# Designing a minibinder for a bacterial Hsp90 activator homologue

The surface this binder covers is part helix and part strand, with an adjoining loop. It belongs to a bacterial protein with an Activator of Hsp90 ATPase homologue 1/2-like C-terminal domain.

Target sequence: MQTIYHDLIINVSREKVFEAVSTPQGLNNWWTLHCKGKPGLNEKYNLYFGEGYDWFASLSKFDENEAIEFSMTDAMEEWLPTSFGFILKQENGDRTSVQFYHKNWNEVSQEFRIASYCWANLLRELKQYLEKGIITPFEDRN

Starting binder: NLSPEEELRERIKELAKTMTAKEFFEELKKEIKETTDVDLKAVLAYYMLIVEGYVDYGDDNYEEALN

In silico complex, binder last:
Amino acid sequence: MQTIYHDLIINVSREKVFEAVSTPQGLNNWWTLHCKGKPGLNEKYNLYFGEGYDWFASLSKFDENEAIEFSMTDAMEEWLPTSFGFILKQENGDRTSVQFYHKNWNEVSQEFRIASYCWANLLRELKQYLEKGIITPFEDRN
Amino acid sequence: NLSPEEELRERIKELAKTMTAKEFFEELKKEIKETTDVDLKAVLAYYMLIVEGYVDYGDDNYEEALN
């Protein structure tokens, strides 16, 4: 079992970070093309990335403004056993420490390595969205 | 024997000893553009993401965050 980890600082409140990673509207601004779902433990999410990439997850962890974890229930084969999530800690004022993880990979496969790189890029786009209001068009996202 | 990824991590940590957060961030950004290997890109992007918070505040005491 292998885990991707990324750590970053986002210079907004953890409430704003949590909204961006937990709500359909938030997820659409940096990750998904279209998302359906609502925040809450065991709630089901549809994560749509275009034709052939119509995925589903359920929330396996939900601590409002502190932690959220998505466990895949329908996705490409390499992602099916995995879960990804965010742990948020309030720093000074409007500064949030974000710990990202994507766990339960079977091995350090090519898909694991691609995901490691793509997540880093997407998390930077999340930071730019929250701090500067910059929304990268979906076709330019990794 | 070290893997290419392990060698890169060691070199990156040595660079951090002599660079400001901004210089380090810009060096990693340059190297990611020059590298075609996704494994090495992932290592570079990982460290870029960590250090960017230090660049934001002009804090050059970022070396511990790389461990």
């Amino acid at each position: 079992m292998q885990t991707i980890y990324h750590d970053l600082i986002i210079n907004v409140s953890r409430e704003k970070v949590f909204e961006a990673v937990s709500t359909p509207q938030g997820l659409n601004n940096w990750w998904t093309l279209h998302c359906k779902g609502k925040p809450g433990l065991n709630e089901k999410y549809n994560l749509y990335f275009g034709e052939g990439y119509d995925w589903f997850a359920s929330l396996s962890k939900f601590d409002e403004n502190e932690a959220i974890e998505f466990s895949m229930t329908d996705a490409m084969e390499e992602w099916l056993p995995t879960s990804f999530g965010f742990i948020l800690k309030q720093e000074n004022g409007d500064r949030t420490s974000v710990q990202f993880y994507h766990k339960n990979w079977n091995e350090v496969s090519q898909e694991f390595r691609i995901a490691s790189y793509c997540w880093a890029n997407l998390l930077r786009e999340l930071k730019q969205y929250l701090e500067k209001g910059i929304i990268t068009p979906f076709e330019d996202r990794n | 024997n070290l893997s290419p990824e392990e060698e890169l991590r060691e070199r990156i940590k040595e660079l951090a000893k002599t660079m400001t957060a901004k210089e380090f961030f810009e060096e990693l950004k340059k190297e990611i553009k020059e590298t075609t290997d996704v494994d090495l890109k992932a290592v570079l992007a990982y460290y870029m993401l960590i250090v960017e918070g230090y660049v934001d505040y002009g804090d050059d005491n970022y070396e511990e965050a790389l461990n």

The 67-residue binder lays its third helix across target strand residues Y5 to L8 and the helical stretch from R113 to K127, reaching N11 in the loop. Every structure and binding change here is a computational prediction, not an observation. Each trial makes one replacement in the best design so far and is compared with it.

## Charged side chains in and around the interface

What's the binding verdict on E52I?

Result: Unfavorable, with much weaker binding predicted. Binder E52, on helix 3, forms a salt bridge with target R124 and rests against K127. With isoleucine there, the model cannot place the binder reliably. This positive patch probably needs an acidic partner.

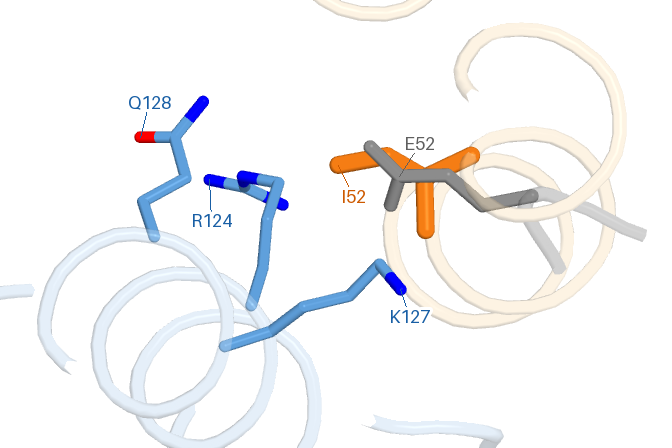
E52I beside target R124, K127 and Q128, with the old side chain gray, the new one orange and target residues blue. The close-ups each come from a single predicted structure, whose polar contacts are dashed; only those that persist from model to model count as bonds in the text.

Which binds more tightly, the D39V variant or the best design so far?

Result: D39V is predicted to, and it is carried forward. Binder D39, on helix 3, makes a salt bridge with target R113. Valine still lies against that arginine, while binder E5 takes over the salt bridge. The design may benefit from having both a nonpolar contact and a charge partner for R113.

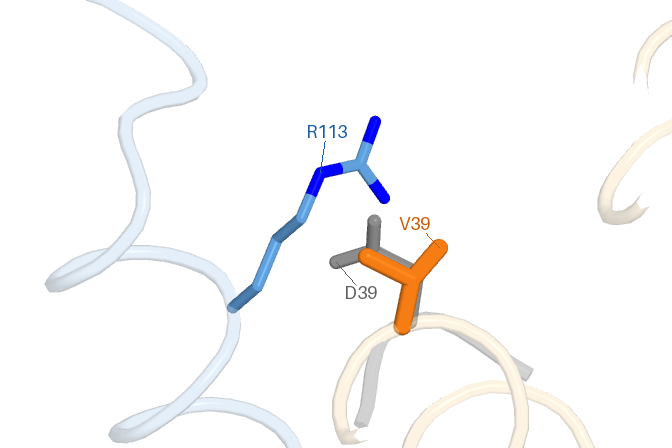
D39V with target R113.

How does E27K affect binding?

Result: Favorably. Predicted binding improves, and K27 joins V39 in the best design so far. Neither glutamate nor lysine at this helix 2 position touches the target consistently, so contacts do not explain the gain.

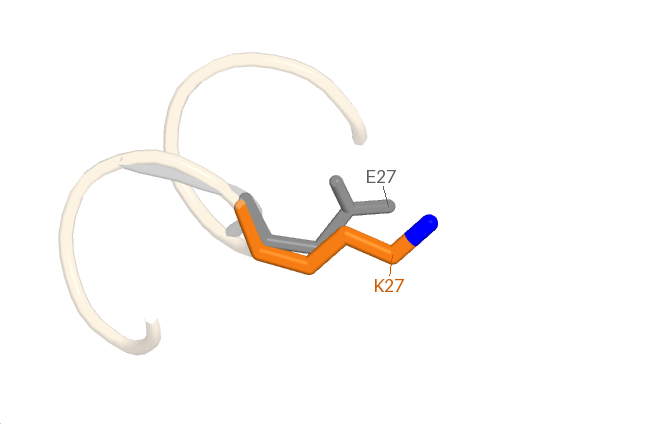
E27K, with no target residue close enough to draw.

## The middle of helix 3

Is L49F beneficial, detrimental or neutral?

Result: Strongly detrimental in the prediction. Binder L49 sits between the target's strand and helix, touching H6, L8, A120, L123 and R124. The phenylalanine variant has no dependable bound arrangement. A rigid ring is probably too bulky for a site that leucine already fills.

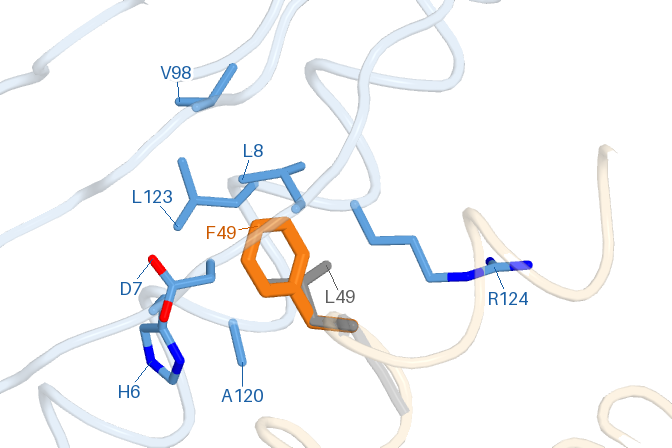
L49F laid onto the earlier design's pose, among target H6, D7, L8, V98, A120, L123 and R124.

Could I50Y cost the binder some of its grip?

Result: Yes, the predicted grip loosens a great deal. Tyrosine leans on target D7, as isoleucine does, but binder Y57 loses its hydrogen bond to target N11. The change in shape may shift how the helix sits on the strand.

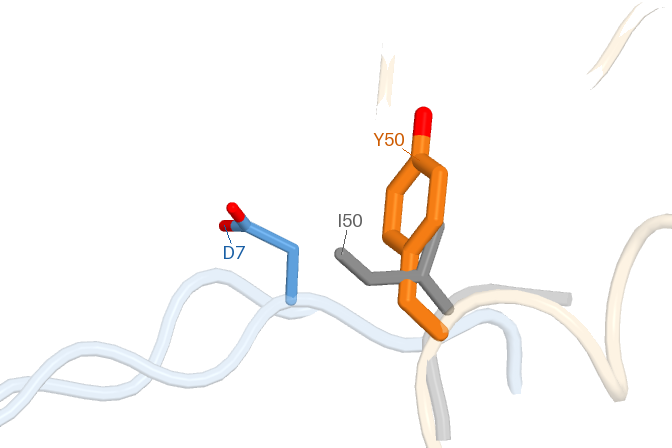
I50Y with target D7.

Would ordering G53E give me a better binder?

Result: No, a much worse one is expected. Binder G53 only grazes target I9, and glutamate leaves the binding arrangement uncertain. Having no side chain may be what lets the helix come close here.

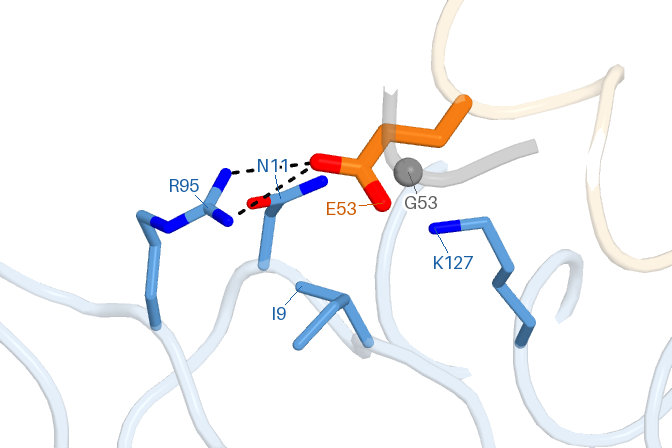
G53E near target I9, N11, R95 and K127.

## The early turns of helix 3

What's the verdict on V38K?

Result: Unfavorable, with far weaker binding predicted. Binder V38 nestles against target R113, I114 and Y117. With lysine, the model finds no convincing complex. A long, positive side chain seems a poor match for a largely nonpolar spot bordered by arginine.

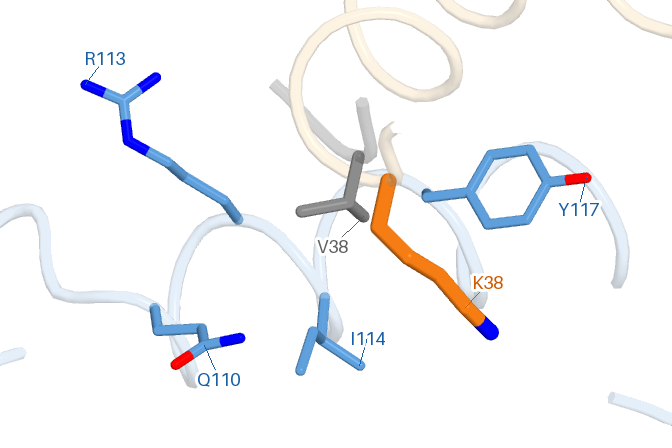
V38K near target Q110, R113, I114 and Y117.

Does the Y46D variant or the best design so far bind more tightly?

Result: The best design so far, by a wide predicted margin. Binder Y46 covers target Y5 and H6. Aspartate stays against H6 and gains a hydrogen bond to it, but loses Y5. The new bond apparently cannot make up for the ring's broad surface.

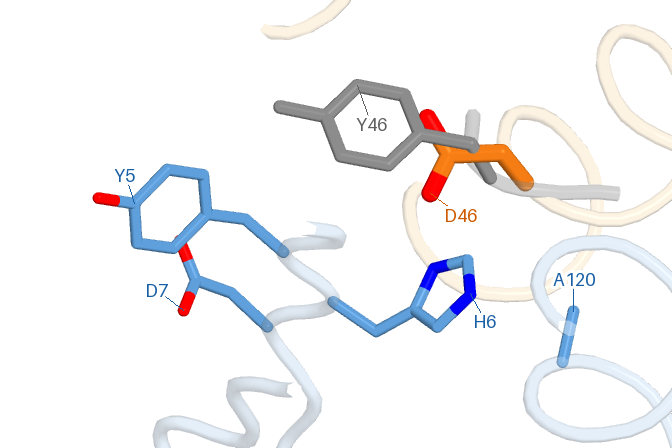
Y46D near target Y5, H6, D7 and A120.

What does Y46L do to binding?

Result: Predicted binding suffers badly. Leucine offers nonpolar bulk where tyrosine meets target Y5 and H6, yet the variant cannot be placed with confidence. Together with Y46D, this suggests that the site wants tyrosine's flat ring, though its hydroxyl may matter too.

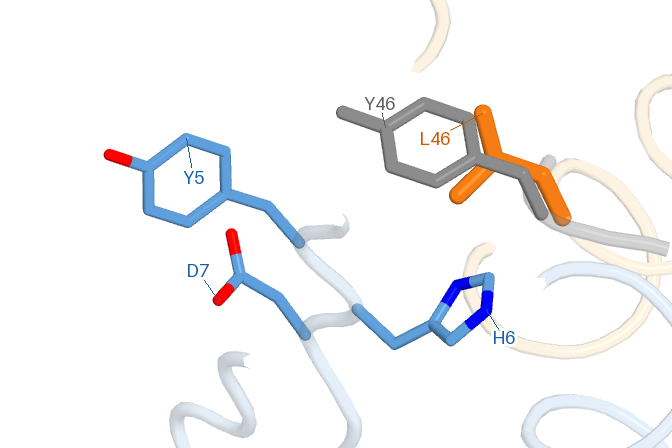
Y46L near target Y5, H6 and D7.

Which label fits V38Y: beneficial, detrimental or neutral?

Result: Detrimental, with a large computed loss. Tyrosine keeps valine's contacts with target I114 and Y117 but gives up R113. Like lysine, it is much longer than valine, so the trouble here is probably fit as well as charge.

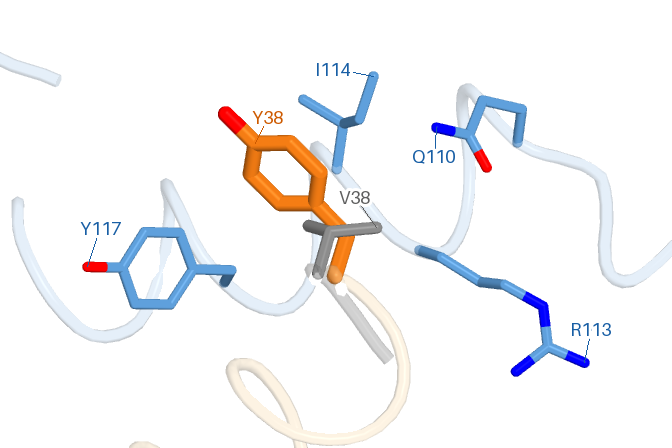
V38Y near target Q110, R113, I114 and Y117.

## Along the target's strand and loop

Could Y57F loosen the binder's hold?

Result: Yes, the modelled hold weakens. Binder Y57, on helix 3, hydrogen-bonds to target N11 and R95 and lies against R95. Phenylalanine touches I9, N11 and R95 but makes neither bond. Since the two side chains differ only by a hydroxyl, those bonds are the likely missing ingredient.

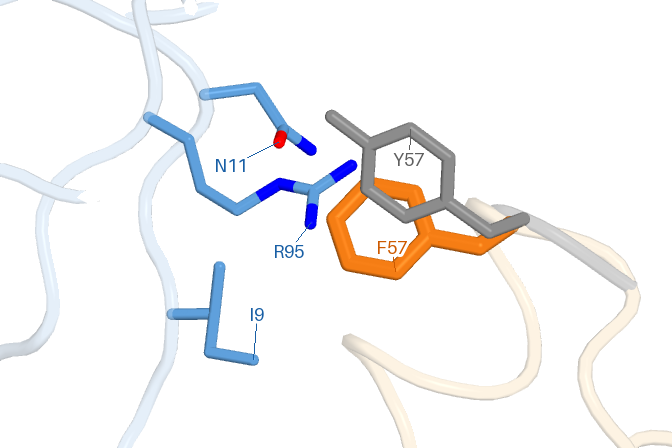
Y57F with target I9, N11 and R95.

Would I get a better binder by ordering I50L?

Result: No, the prediction is for a worse one. Leucine only brushes target D7, where isoleucine sits firmly, and binder A42 loses contact with target S116. As with I50Y, the effect reaches another residue, suggesting that isoleucine's shape helps seat the helix.

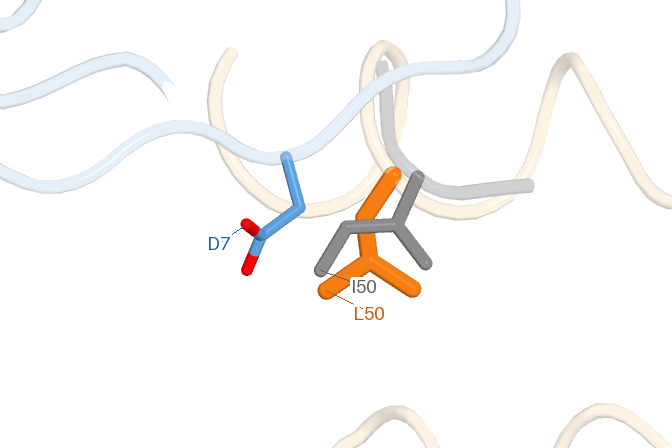
I50L with target D7.

What's the binding verdict on D56E?

Result: Unfavorable, with much weaker binding expected. On helix 3, both acids hydrogen-bond to target N11, form a salt bridge with K127 and sit near the like-charged E131. With glutamate, however, binder A42 parts from target S116 and binder I50 from target D7. Accommodating the extra methylene may push the helix out of position.

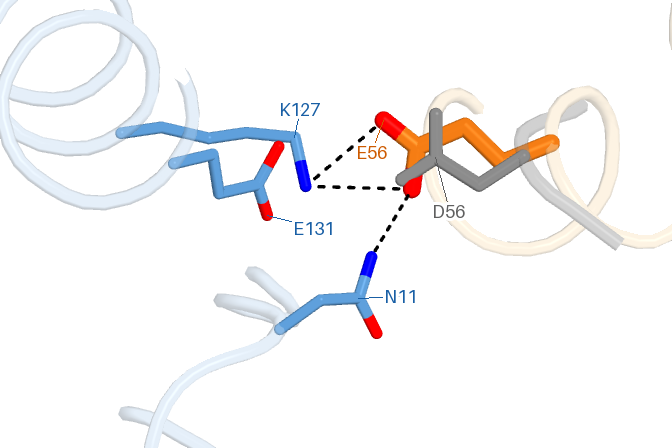
D56E with target N11, K127 and E131.

## Facing the target's helix

Which holds the target more tightly, the E5A variant or the best design so far?

Result: The best design so far is predicted to bind far more tightly. Binder E5, on helix 1, supplies the salt bridge to target R113, while alanine makes no lasting contact. Binder Y46 also loses target Y5, and binder I50 loses target D7, so the cost may go beyond the charge pair.

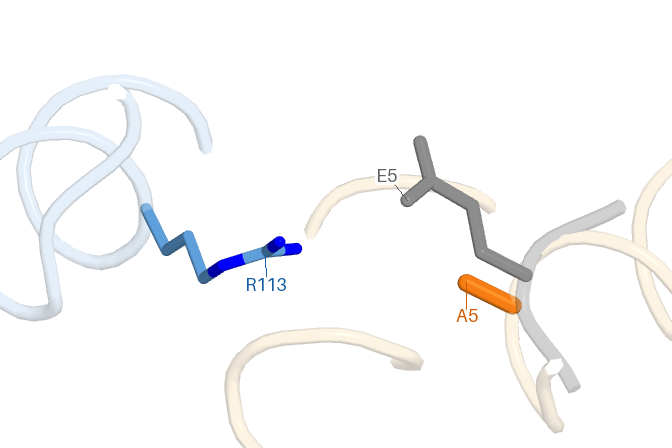
E5A with target R113.

How does F25D change binding?

Result: Modelled binding suffers greatly. Binder F25, on helix 2, only skims target R124. Aspartate forms no steady contact despite that nearby positive charge, and binder E52 stops resting on target K127. The phenylalanine may mainly support the binder's own fold.

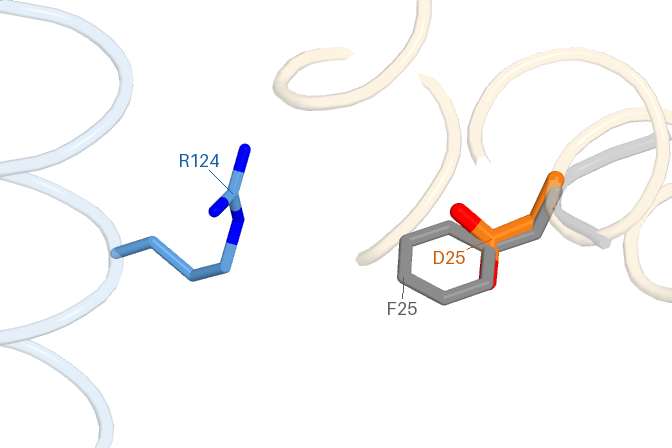
F25D near target R124.

Is V39W beneficial, detrimental or neutral?

Result: Beneficial in the prediction, and W39 is carried forward. Valine touches only target R113, whereas tryptophan also reaches F112. Binder E5 loses its salt bridge to R113, so that bridge appears dispensable in this setting. The broad ring probably compensates by covering both the arginine and its aromatic neighbor.

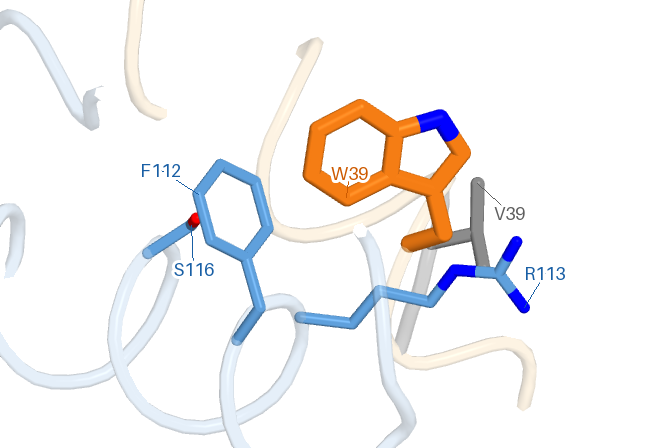
V39W near target F112, R113 and S116.

Could V38A cost the binder some grip?

Result: Yes, the predicted grip loosens sharply. Alanine scarcely reaches target R113, I114 and Y117, all of which valine presses against. With two longer side chains and a shorter one all faring much worse, this site seems closely matched to valine's size.

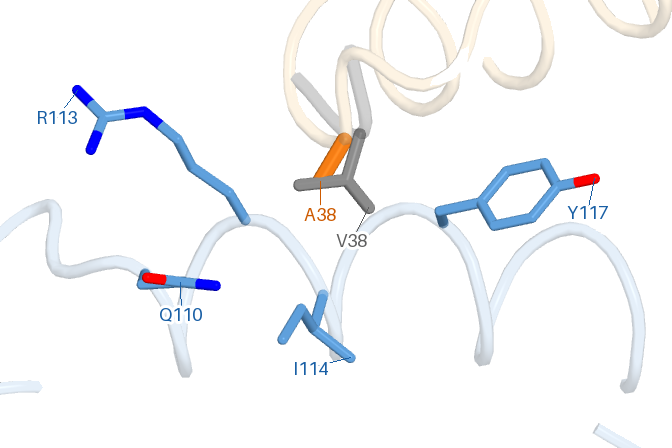
V38A near target Q110, R113, I114 and Y117.

## What this target wants from a binder

The best design overall carries E27K+D39W, having reached tryptophan by way of valine. It is predicted to bind far better than the start, with a confidently modelled interface.

Final binder: NLSPEEELRERIKELAKTMTAKEFFEKLKKEIKETTDVWLKAVLAYYMLIVEGYVDYGDDNYEEALN

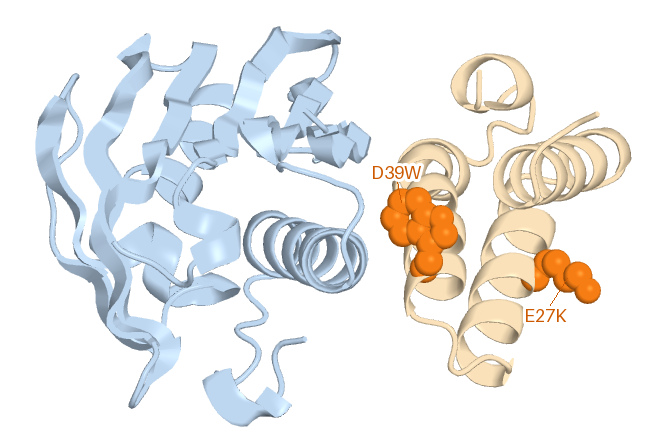
The whole final complex, with the target pale blue, the binder pale orange and side chains that differ from the start as orange spheres.

The predictions favor a closely fitted helix 3. Against the target's helix, they prefer compact valine at binder position 38 and a large aromatic at 39, covering target F112 and R113. Binder I32, K41, A42 and A45 also surround target Y117, though no trial tests them. Toward the strand, the preferences are tyrosine at 46, leucine at 49, isoleucine at 50 and glycine at 53.

The polar end of the interface is just as particular. The predictions favor binder E52 for target R124, the short acid D56 for target N11 and K127, and the hydroxyl of binder Y57 for target N11 and R95. Outside helix 3, they favor keeping F25 and, for reasons the contacts leave open, K27. E5 matters alongside V39, but its removal is untested alongside W39.

The changes to avoid, according to these predictions, are added bulk at binder positions 38, 49, 50 and 53, smaller side chains at 38 and 46, and loss of the acid at 52. Even conservative replacements such as I50L, D56E and Y57F are expected to weaken binding, so matching a side chain's general chemistry appears insufficient without its length, shape and hydrogen bonds.